Client: The target site has a glutamate sitting in an acidic loop, flanked by a phenylalanine and another glutamate. What suits such a surface? The target is an EVE domain-containing protein from Chloroflexota: MPTPGIKLVRAGWNDDAIIGFSDRGAARWHDSLPPGTRMLVYETTSKPKGSTAKGAKAIVGEVEVTGTFEEGEQLRAPGEDHDRLLPVKTVIRRNDANPVPLERVREIIDDPKWPRMGETWKPLTETQYRELVQLLRGE

The starting binder is this nanobody: QVQLQESGGGLVQPGGSLRLSCAASGTPVSKLVLGWYRQAPGKERELVASIFRKGVKNYAESVEGRFTISRDNVKNTLYLQMNSLKPEDTAMYYCRDILRDSWGQGTQVTVSS

Folding the sequences together gives this model.
Amino acid sequence: MPTPGIKLVRAGWNDDAIIGFSDRGAARWHDSLPPGTRMLVYETTSKPKGSTAKGAKAIVGEVEVTGTFEEGEQLRAPGEDHDRLLPVKTVIRRNDANPVPLERVREIIDDPKWPRMGETWKPLTETQYRELVQLLRGE
Amino acid sequence: QVQLQESGGGLVQPGGSLRLSCAASGTPVSKLVLGWYRQAPGKERELVASIFRKGVKNYAESVEGRFTISRDNVKNTLYLQMNSLKPEDTAMYYCRDILRDSWGQGTQVTVSS
């Protein structure tokens, strides 16, 4: 059973087929992200270049990893976009979810300073994961 | 630059089969991350199936076991084999180059007795 976690994504996330990482992030976490890994998707306020999307500052969905890292699209700006991609499938769609706001996430993970600069993956205990998923489902 | 063109839609009875095709030009399908999406009247567009460069295939729960995504590198074509069709599969079906966010024009599938 792979360790579940929270994946940070930029504002406007609505693609349920892939999850992107920088080359550095992929190198750091690839051993922790085998197929079957559950990811709670946290949408930050950080925007893709040229985007007007507003970030939710909340967990907005859940995906499951289904393969290993692949090369991302080289046409994206270097260092700003996802250099590597994980295949995922949707477990909880954005439109079916009850967003879990930052304050509740901090309480459940017992970390009032989360998230930290430069880290886009946060492993969770099974108890933390179950509590967050219950809130995301409105249970 | 990828251009995508769907075909193979039509009217079929419940329990029937169809094979959708998506002809790609500009880039080999083996180098693309591709998906089939569908949109029924009054519903949001949803991912039905996807295929990745390394051959990983994913399916929506509602079609798993009935639909098969595949590609033919010689014909440079993506396929969706749809078996055991149900009225709830009625929708406009689109192929998409997921990384470039490029869409075909769509092909209608109607499952009705």
């Amino acid at each position: 059973m792979p360790t579940p976690g929270i994946k940070l994504v930029r504002a406007g996330w609505n693609d349920d087929a892939i999850i992107g990482f920088s080359d550095r992030g992929a190198a750091r976490w690839h051993d922790s992200l085998p197929p079957g890994t559950r990811m709670l998707v946290y949408e930050t306020t950080s925007k893709p270049k040229g985007s007007t999307a507003k970030g939710a500052k909340a967990i907005v969905g859940e995906v499951e990893v289904t393969g290993t890292f692949e090369e991302g699209e080289q046409l994206r700006a270097p260092g700003e976009d996802h250099d590597r991609l994980l295949p995922v499938k949707t477990v909880i769609r954005r439109n079916d979810a009850n967003p879990v706001p930052l304050e509740r996430v901090r309480e459940i993970i017992d970390d009032p300073k989360w998230p930290r600069m430069g880290e886009t993956w946060k492993p969770l205990t099974e108890t933390q994961y179950r509590e967050l998923v219950q809130l995301l489902r409105g249970e | 630059q990828v251009q995508l063109q769907e075909s193979g839609g039509g009217l079929v009875q419940p329990g029937g089969s169809l094979r959708l095709s998506c002809a790609a030009s500009g880039t080999p399908v083996s180098k693309l991350v591709l998906g089939w999406y569908r949109q029924a009247p009054g519903k949001e567009r949803e991912l039905v199936a996807s295929i990745f460069r390394k051959g990983v295939k994913n399916y929506a729960e509602s079609v798993e076991g009935r639909f098969t995504i595949s590609r033919d590198n010689v014909k440079n074509t993506l396929y969706l084999q749809m078996n055991s069709l149900k009225p709830e599969d009625t929708a406009m079906y689109y192929c998409r180059d997921i990384l470039r966010d490029s869409w075909g024009q769509g092909t209608q599938v109607t499952v009705s007795s």

Consultant: Structures and shifts in binding here are all computed, with no measurement to confirm them. Numbering runs sequentially along each chain. The glutamate is target Glu70, which faces the binder's CDR2. Every change is in the binder, and each variant is built on and compared with the baseline, the best design so far.

Client: Take p.Ile98Val in CDR3, where the isoleucine rests against target Ala17 and Ile18.

Consultant: It ranks far worse. Valine keeps Ile18 but loses Ala17, which binder Phe52 picks up. The missing methylene may loosen a snug hydrophobic fit, though the contacts hardly explain so large a drop.

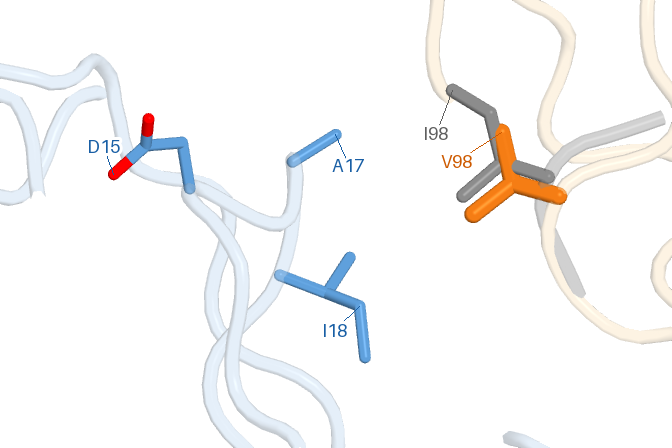
p.Ile98Val near target Ala17 and Ile18, with the old side chain gray, the new one orange and target residues blue. Here and below, any dashes link polar atoms that lie close in one sampled model; the description keeps to bonds found in a majority of the models.

Client: What about p.Phe52Asn with p.Lys54Asp in CDR2? Phe52 lies against target Ile18, Glu70 and Pro87. Lys54 hydrogen-bonds to target Thr68, the Phe69 backbone and, through its own backbone, Glu70.

Consultant: The calculation strongly disfavors the pair and finds no reliable docking arrangement. Losing an aromatic ring and putting an acid beside Glu70 could each be costly.

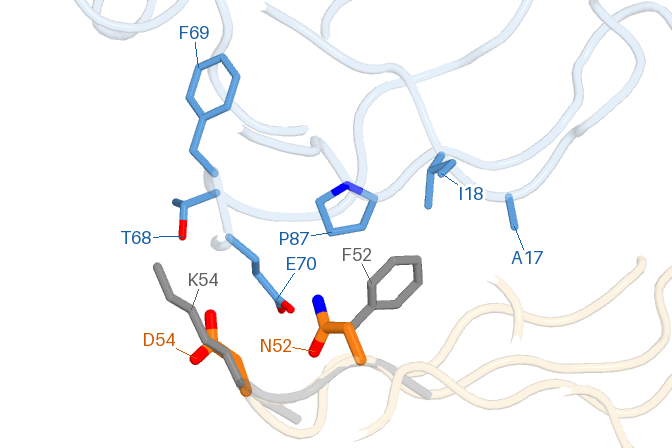
p.Phe52Asn and p.Lys54Asp laid onto the earlier pose, near target Ile18, Thr68 and Glu70.

Client: And p.Val33Ala with p.Arg53Pro? Val33, in CDR1, grazes target Glu70. Arg53, in CDR2, forms a salt bridge with Glu70 and hydrogen-bonds to it and the Glu71 backbone.

Consultant: Together they are predicted to boost binding, and both enter the baseline. Pro53 nestles against target Glu70 and Leu75, Ala33 brushes Leu75, and binder Leu99 gains target Arg76. Nonpolar contact and a stiffer loop may outweigh the salt bridge, but neither change is isolated.

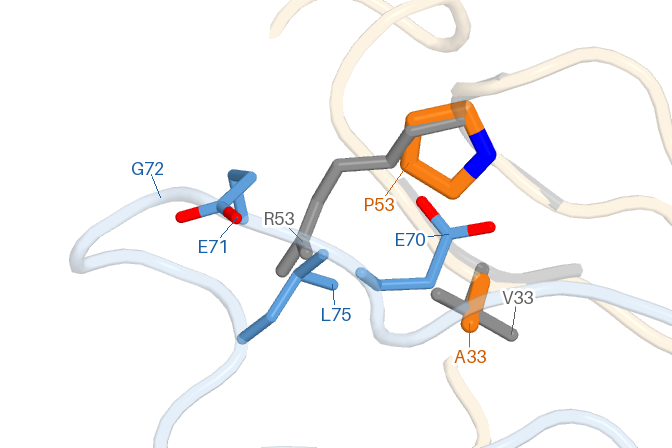
p.Arg53Pro and p.Val33Ala near target Glu70, Glu71 and Leu75.

Client: Suppose p.Phe52Ile alone replaces the ring that meets target Ile18, Glu70 and Pro87.

Consultant: That is expected to hurt badly. Isoleucine retains only Glu70, and the binder slides, gaining framework contacts while Lys54 loses its bonds to target Thr68 and Phe69. Hydrophobicity alone seems insufficient; the ring's breadth probably seats CDR2.

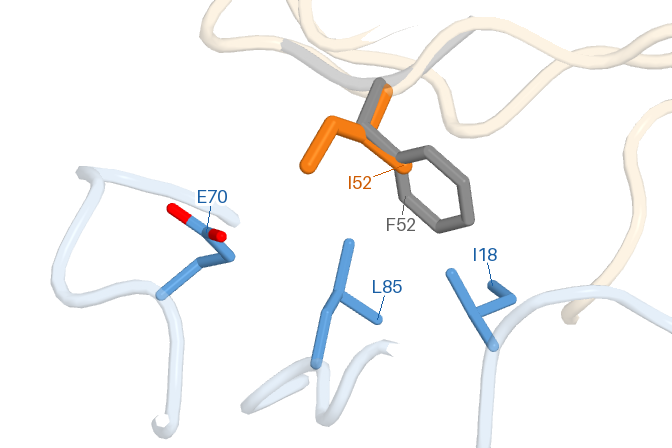
p.Phe52Ile near target Ile18, Glu70 and Leu85, with the old binder laid onto the new pose.

Client: How does p.Lys54Asp fare with p.Leu99Arg? Lys54 holds target Thr68 through Glu70, while Leu99, in CDR3, covers target Leu75 through Pro78 and Leu85.

Consultant: This variant is far inferior by the score. The binder moves, and Asp54 only skims Thr68. Arg99 reaches Glu70, Leu85 and the Glu73 backbone but leaves the Leu75 stretch. Charge repulsion at 54 or lost nonpolar contact at 99 could be responsible.

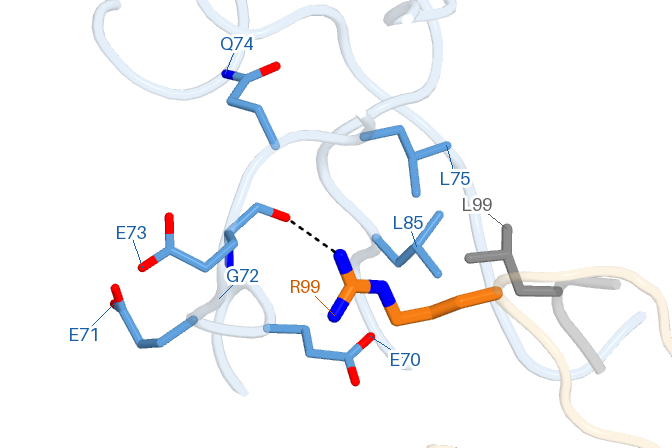
p.Leu99Arg near target Glu70, Glu73, Leu75 and Leu85.

Client: What if p.Leu99Ile is the only change, at that same patch of target Leu75 through Pro78 and Leu85?

Consultant: The calculation favors it, so Ile99 joins the baseline. It keeps those neighbors except Pro78, and binder Thr27 now meets target Gln74. Branching closer to the backbone may let the target loop settle more comfortably.

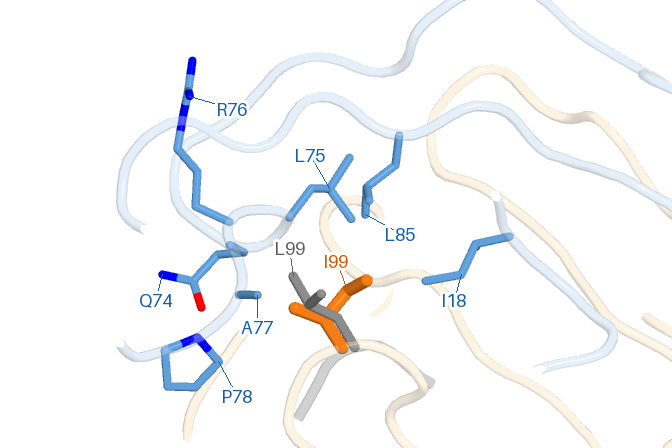
p.Leu99Ile near target Leu75, Arg76, Ala77 and Leu85.

Client: Consider p.Asn58Gln with p.Ile98Met. Asn58, in CDR2, hydrogen-bonds to target Thr66 and leans on Lys89; Ile98 touches target Ala17 and Ile18.

Consultant: They are predicted to diminish binding sharply. Gln58 bonds to the target Val88 backbone instead, Met98 extends to Asp16, and the displaced binder loses its CDR1 contacts with Gln74. Either longer side chain might push it out of register.

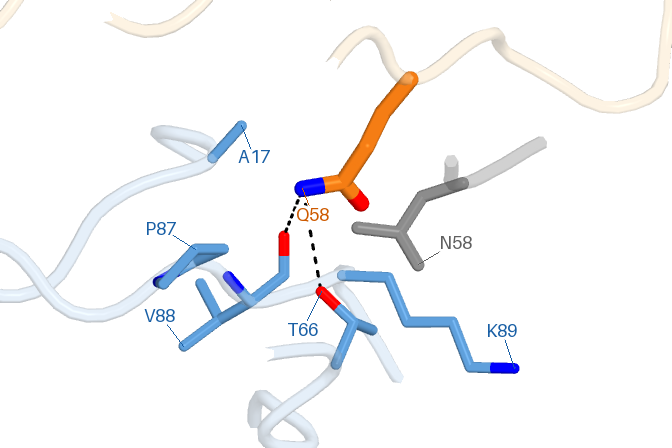
p.Asn58Gln near target Thr66, Val88 and Lys89.

Client: And p.Asn58Tyr with p.Arg96Lys? Asn58 still engages target Thr66 and Lys89, while Arg96, in CDR3, has only a glancing contact with target Asp15.

Consultant: The pair ranks much worse, with no trustworthy placement for the binder. Tyrosine may be too bulky beside Thr66, though the lysine's share is unknown.

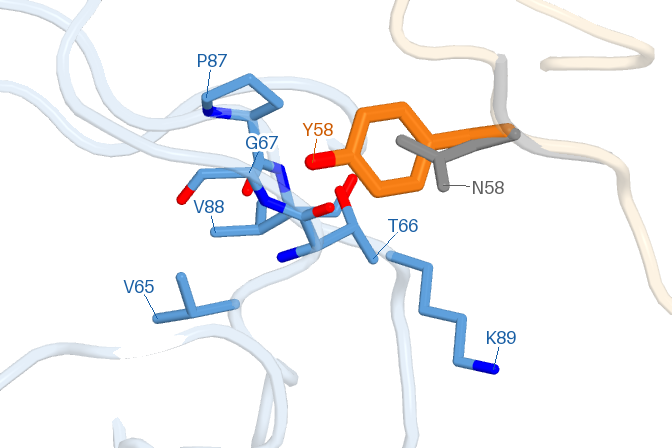
p.Asn58Tyr laid onto the earlier pose, near target Thr66 and Lys89.

Client: What happens with p.Pro53Arg and p.Ile99Leu? Pro53 touches target Leu75, and Ile99 touches target Leu75, Arg76, Ala77 and Leu85.

Consultant: Restoring those starting residues is expected to hurt considerably. Arg53 forms salt bridges with target Glu70 and Glu73, but Leu99 keeps only Leu85, and CDR1 lets go of Gln74. Charge pairing apparently fails to repay the lost fit around Leu75.

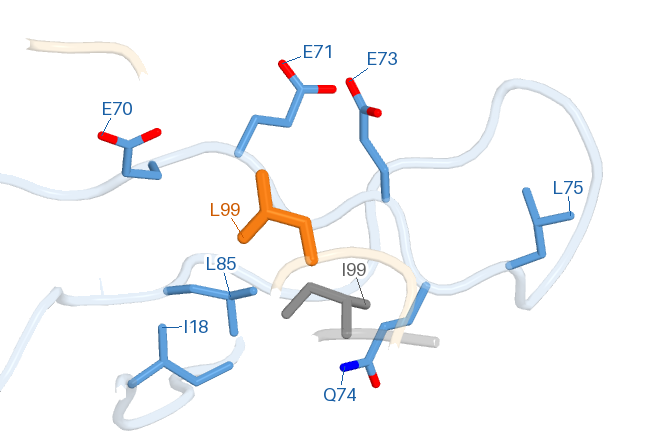
p.Ile99Leu near target Gln74, Leu75 and Leu85.

Client: Now take p.Lys57Ile with p.Ile99Ala. Lys57, in CDR2, has no consistent target partner; Ile99 lies along target Leu75 through Ala77 and Leu85.

Consultant: This variant is superior by the score, and both changes carry forward. Ile57 also lacks a steady partner, and Ala99 keeps just Leu75. Binder Tyr37 gains a hydrogen bond and Arg96 a salt bridge to target Asp16, while binder Arg100 trades target Gln74 for the Glu73 backbone. A small residue at 99 may allow closer seating, although Ile57 could contribute indirectly.

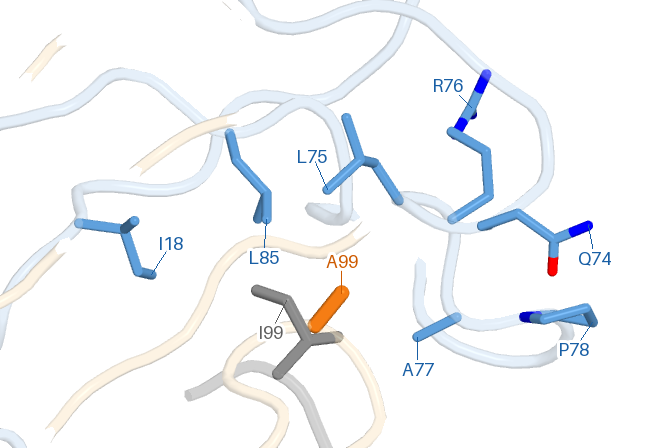
p.Ile99Ala near target Leu75, Arg76 and Leu85.

Client: How about p.Leu32Ile with p.Arg96Tyr? Leu32, in CDR1, brushes target Gln74 and Leu75, and Arg96 pairs with target Asp16.

Consultant: The calculation disfavors them. Ile32 makes the same faint contacts, whereas Tyr96 finds no regular partner. The missing salt bridge is the likelier cause, though binder Thr27 also loses target Gln74, and binder Asn58 loses target Lys89.

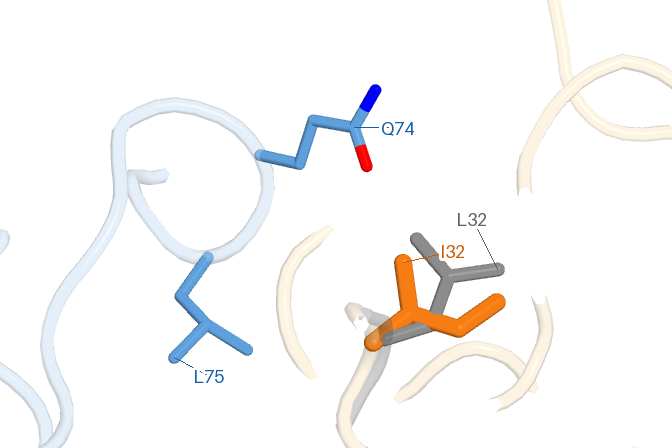
p.Leu32Ile near target Gln74 and Leu75.

Client: And p.Pro53Arg with p.Ala99Leu, where both current residues touch target Leu75?

Consultant: That ranks worse. Arg53 pairs with target Glu70 and bonds to the Glu71 backbone, while Leu99 meets Glu70 and Leu85. Neither retains Leu75, which suggests that compact side chains suit it better.

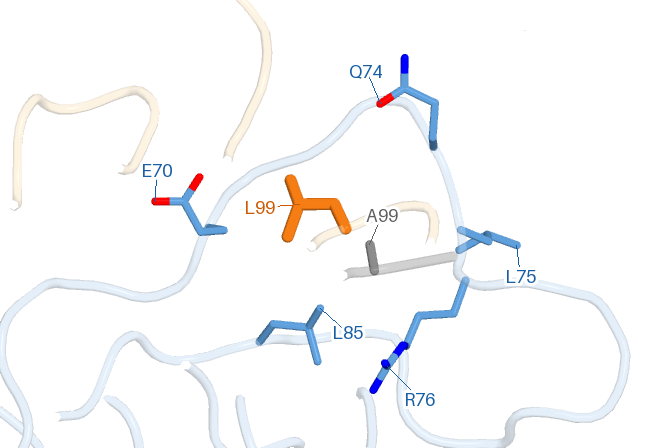
p.Ala99Leu near target Glu70, Leu75 and Leu85.

Client: What does p.Ala99Trp do by itself, replacing the methyl group against target Leu75?

Consultant: It is predicted to diminish binding greatly. Tryptophan reaches target Leu75, Arg76, Ala77 and His82, but the binder repositions and its Phe52 loses target Ala17 and Glu70. The large ring probably levers CDR2 out of place.

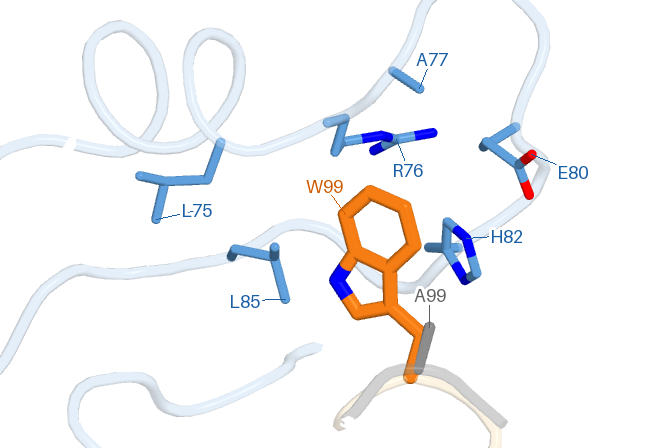
p.Ala99Trp near target Leu75, Arg76, Ala77 and His82, with the old binder laid onto the new pose.

Client: Take p.Arg100Leu in CDR3. The arginine hydrogen-bonds to the backbone of target Glu73 and Arg76.

Consultant: The score is essentially level, so the baseline keeps Arg100. Leucine gives up those bonds and rests on target Ala77. Perhaps nonpolar contact compensates, or the bonds are worth little in competition with water.

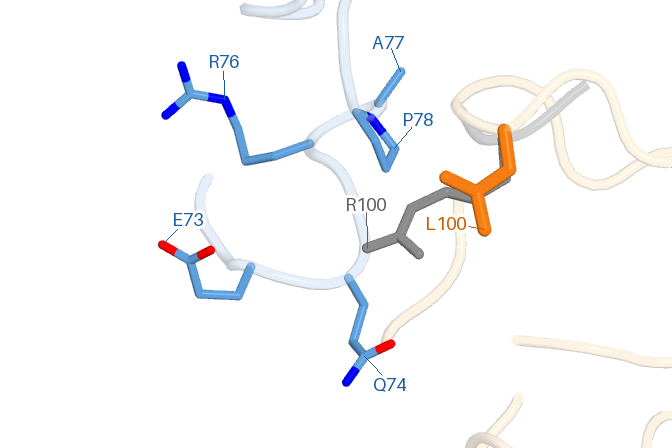
p.Arg100Leu near target Glu73, Arg76 and Ala77.

Client: And p.Ala33Ile, where the alanine only grazes target Leu75?

Consultant: It is expected neither to help nor to hurt, and Ala33 stays. Isoleucine contacts target Ile18, Leu75 and Leu85, but binder Pro53 loses Leu75 and binder Thr27 loses Gln74. The gains and losses seem to cancel.

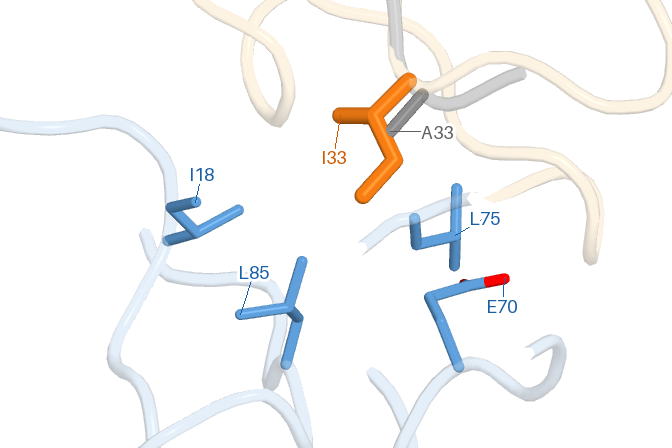
p.Ala33Ile near target Ile18, Leu75 and Leu85.

Client: What of p.Pro53Arg with p.Lys54Glu? Pro53 sits against target Leu75; Lys54 bonds to target Thr68 and the Phe69 backbone and lies along Glu70.

Consultant: By the score, this is greatly inferior. Arg53 regains its Glu70 salt bridge, but Glu54 keeps only Thr68, and binder Ala99 loses target Leu75. A carboxylate cannot donate a hydrogen bond to a backbone carbonyl and may repel Glu70, though Arg53 could share the blame.

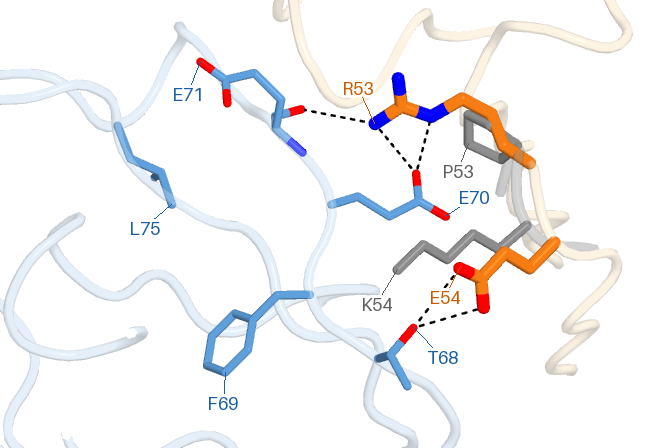
p.Lys54Glu and p.Pro53Arg near target Thr68, Phe69, Glu70 and Leu75.

Client: How do p.Leu32Phe and p.Asn58Phe fare? Leu32 skims target Gln74 and Leu75, while Asn58 bonds to target Thr66 and touches Lys89.

Consultant: They are heavily disfavored by the calculation. The binder docks in another way, with Phe32 at target Pro78 and Phe58 at target Ala17 and Leu75. The original arrangement may lack room for one or both rings.

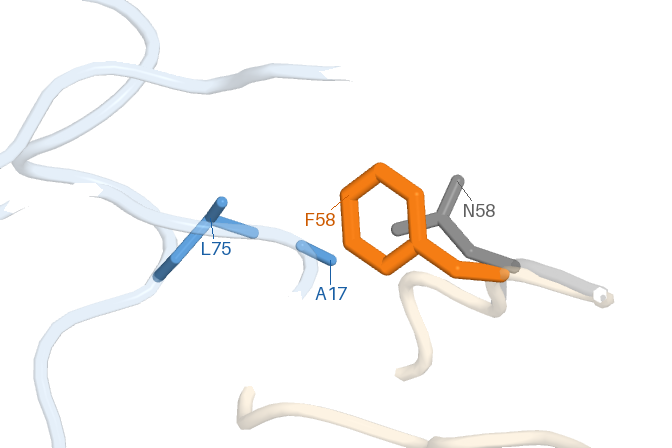
p.Asn58Phe near target Ala17 and Leu75, with the old binder laid onto the new pose.

Client: Which design comes out on top?

Consultant: The one carrying p.Val33Ala, p.Arg53Pro, p.Lys57Ile and p.Leu99Ala relative to the start. It ranks far better than that starting design and has a confidently predicted interface. Its sequence is: QVQLQESGGGLVQPGGSLRLSCAASGTPVSKLALGWYRQAPGKERELVASIFPKGVINYAESVEGRFTISRDNVKNTLYLQMNSLKPEDTAMYYCRDIARDSWGQGTQVTVSS

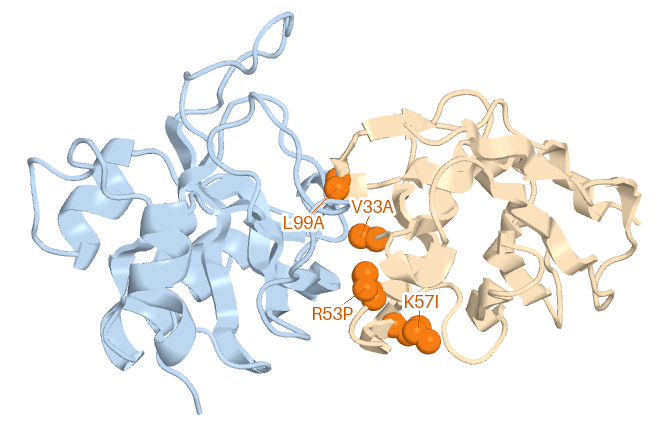
The whole final complex, with the target pale blue, the binder pale orange and side chains that differ from the start as orange spheres.

Client: So what does this target want from a binder?

Consultant: The predictions favor a broad aromatic ring at binder position 52, spanning target Ala17, Ile18, Glu70 and Pro87, and isoleucine at 98 against target Ile18. Even conservative single changes at those positions rank far worse. Around target Leu75 they favor compact nonpolar residues, Pro53 and Ala99, with isoleucine also preferred to leucine at 99.

On the polar side, they favor binder Lys54 as a hydrogen-bond donor near target Thr68 and Phe69, a short amide at 58 for target Thr66, and Arg96 opposite target Asp16. Those preferences, like Pro53 and Ala99, rest on paired changes and are less certain. Binder positions 33 and 100 appear more tolerant.

The predictions argue against acids at 54, longer or aromatic side chains at 58, and tryptophan at 99. They also discourage arginine at 53, despite its salt bridge to target Glu70: on this acidic surface, a close fit seems to count for more than an extra charge pair.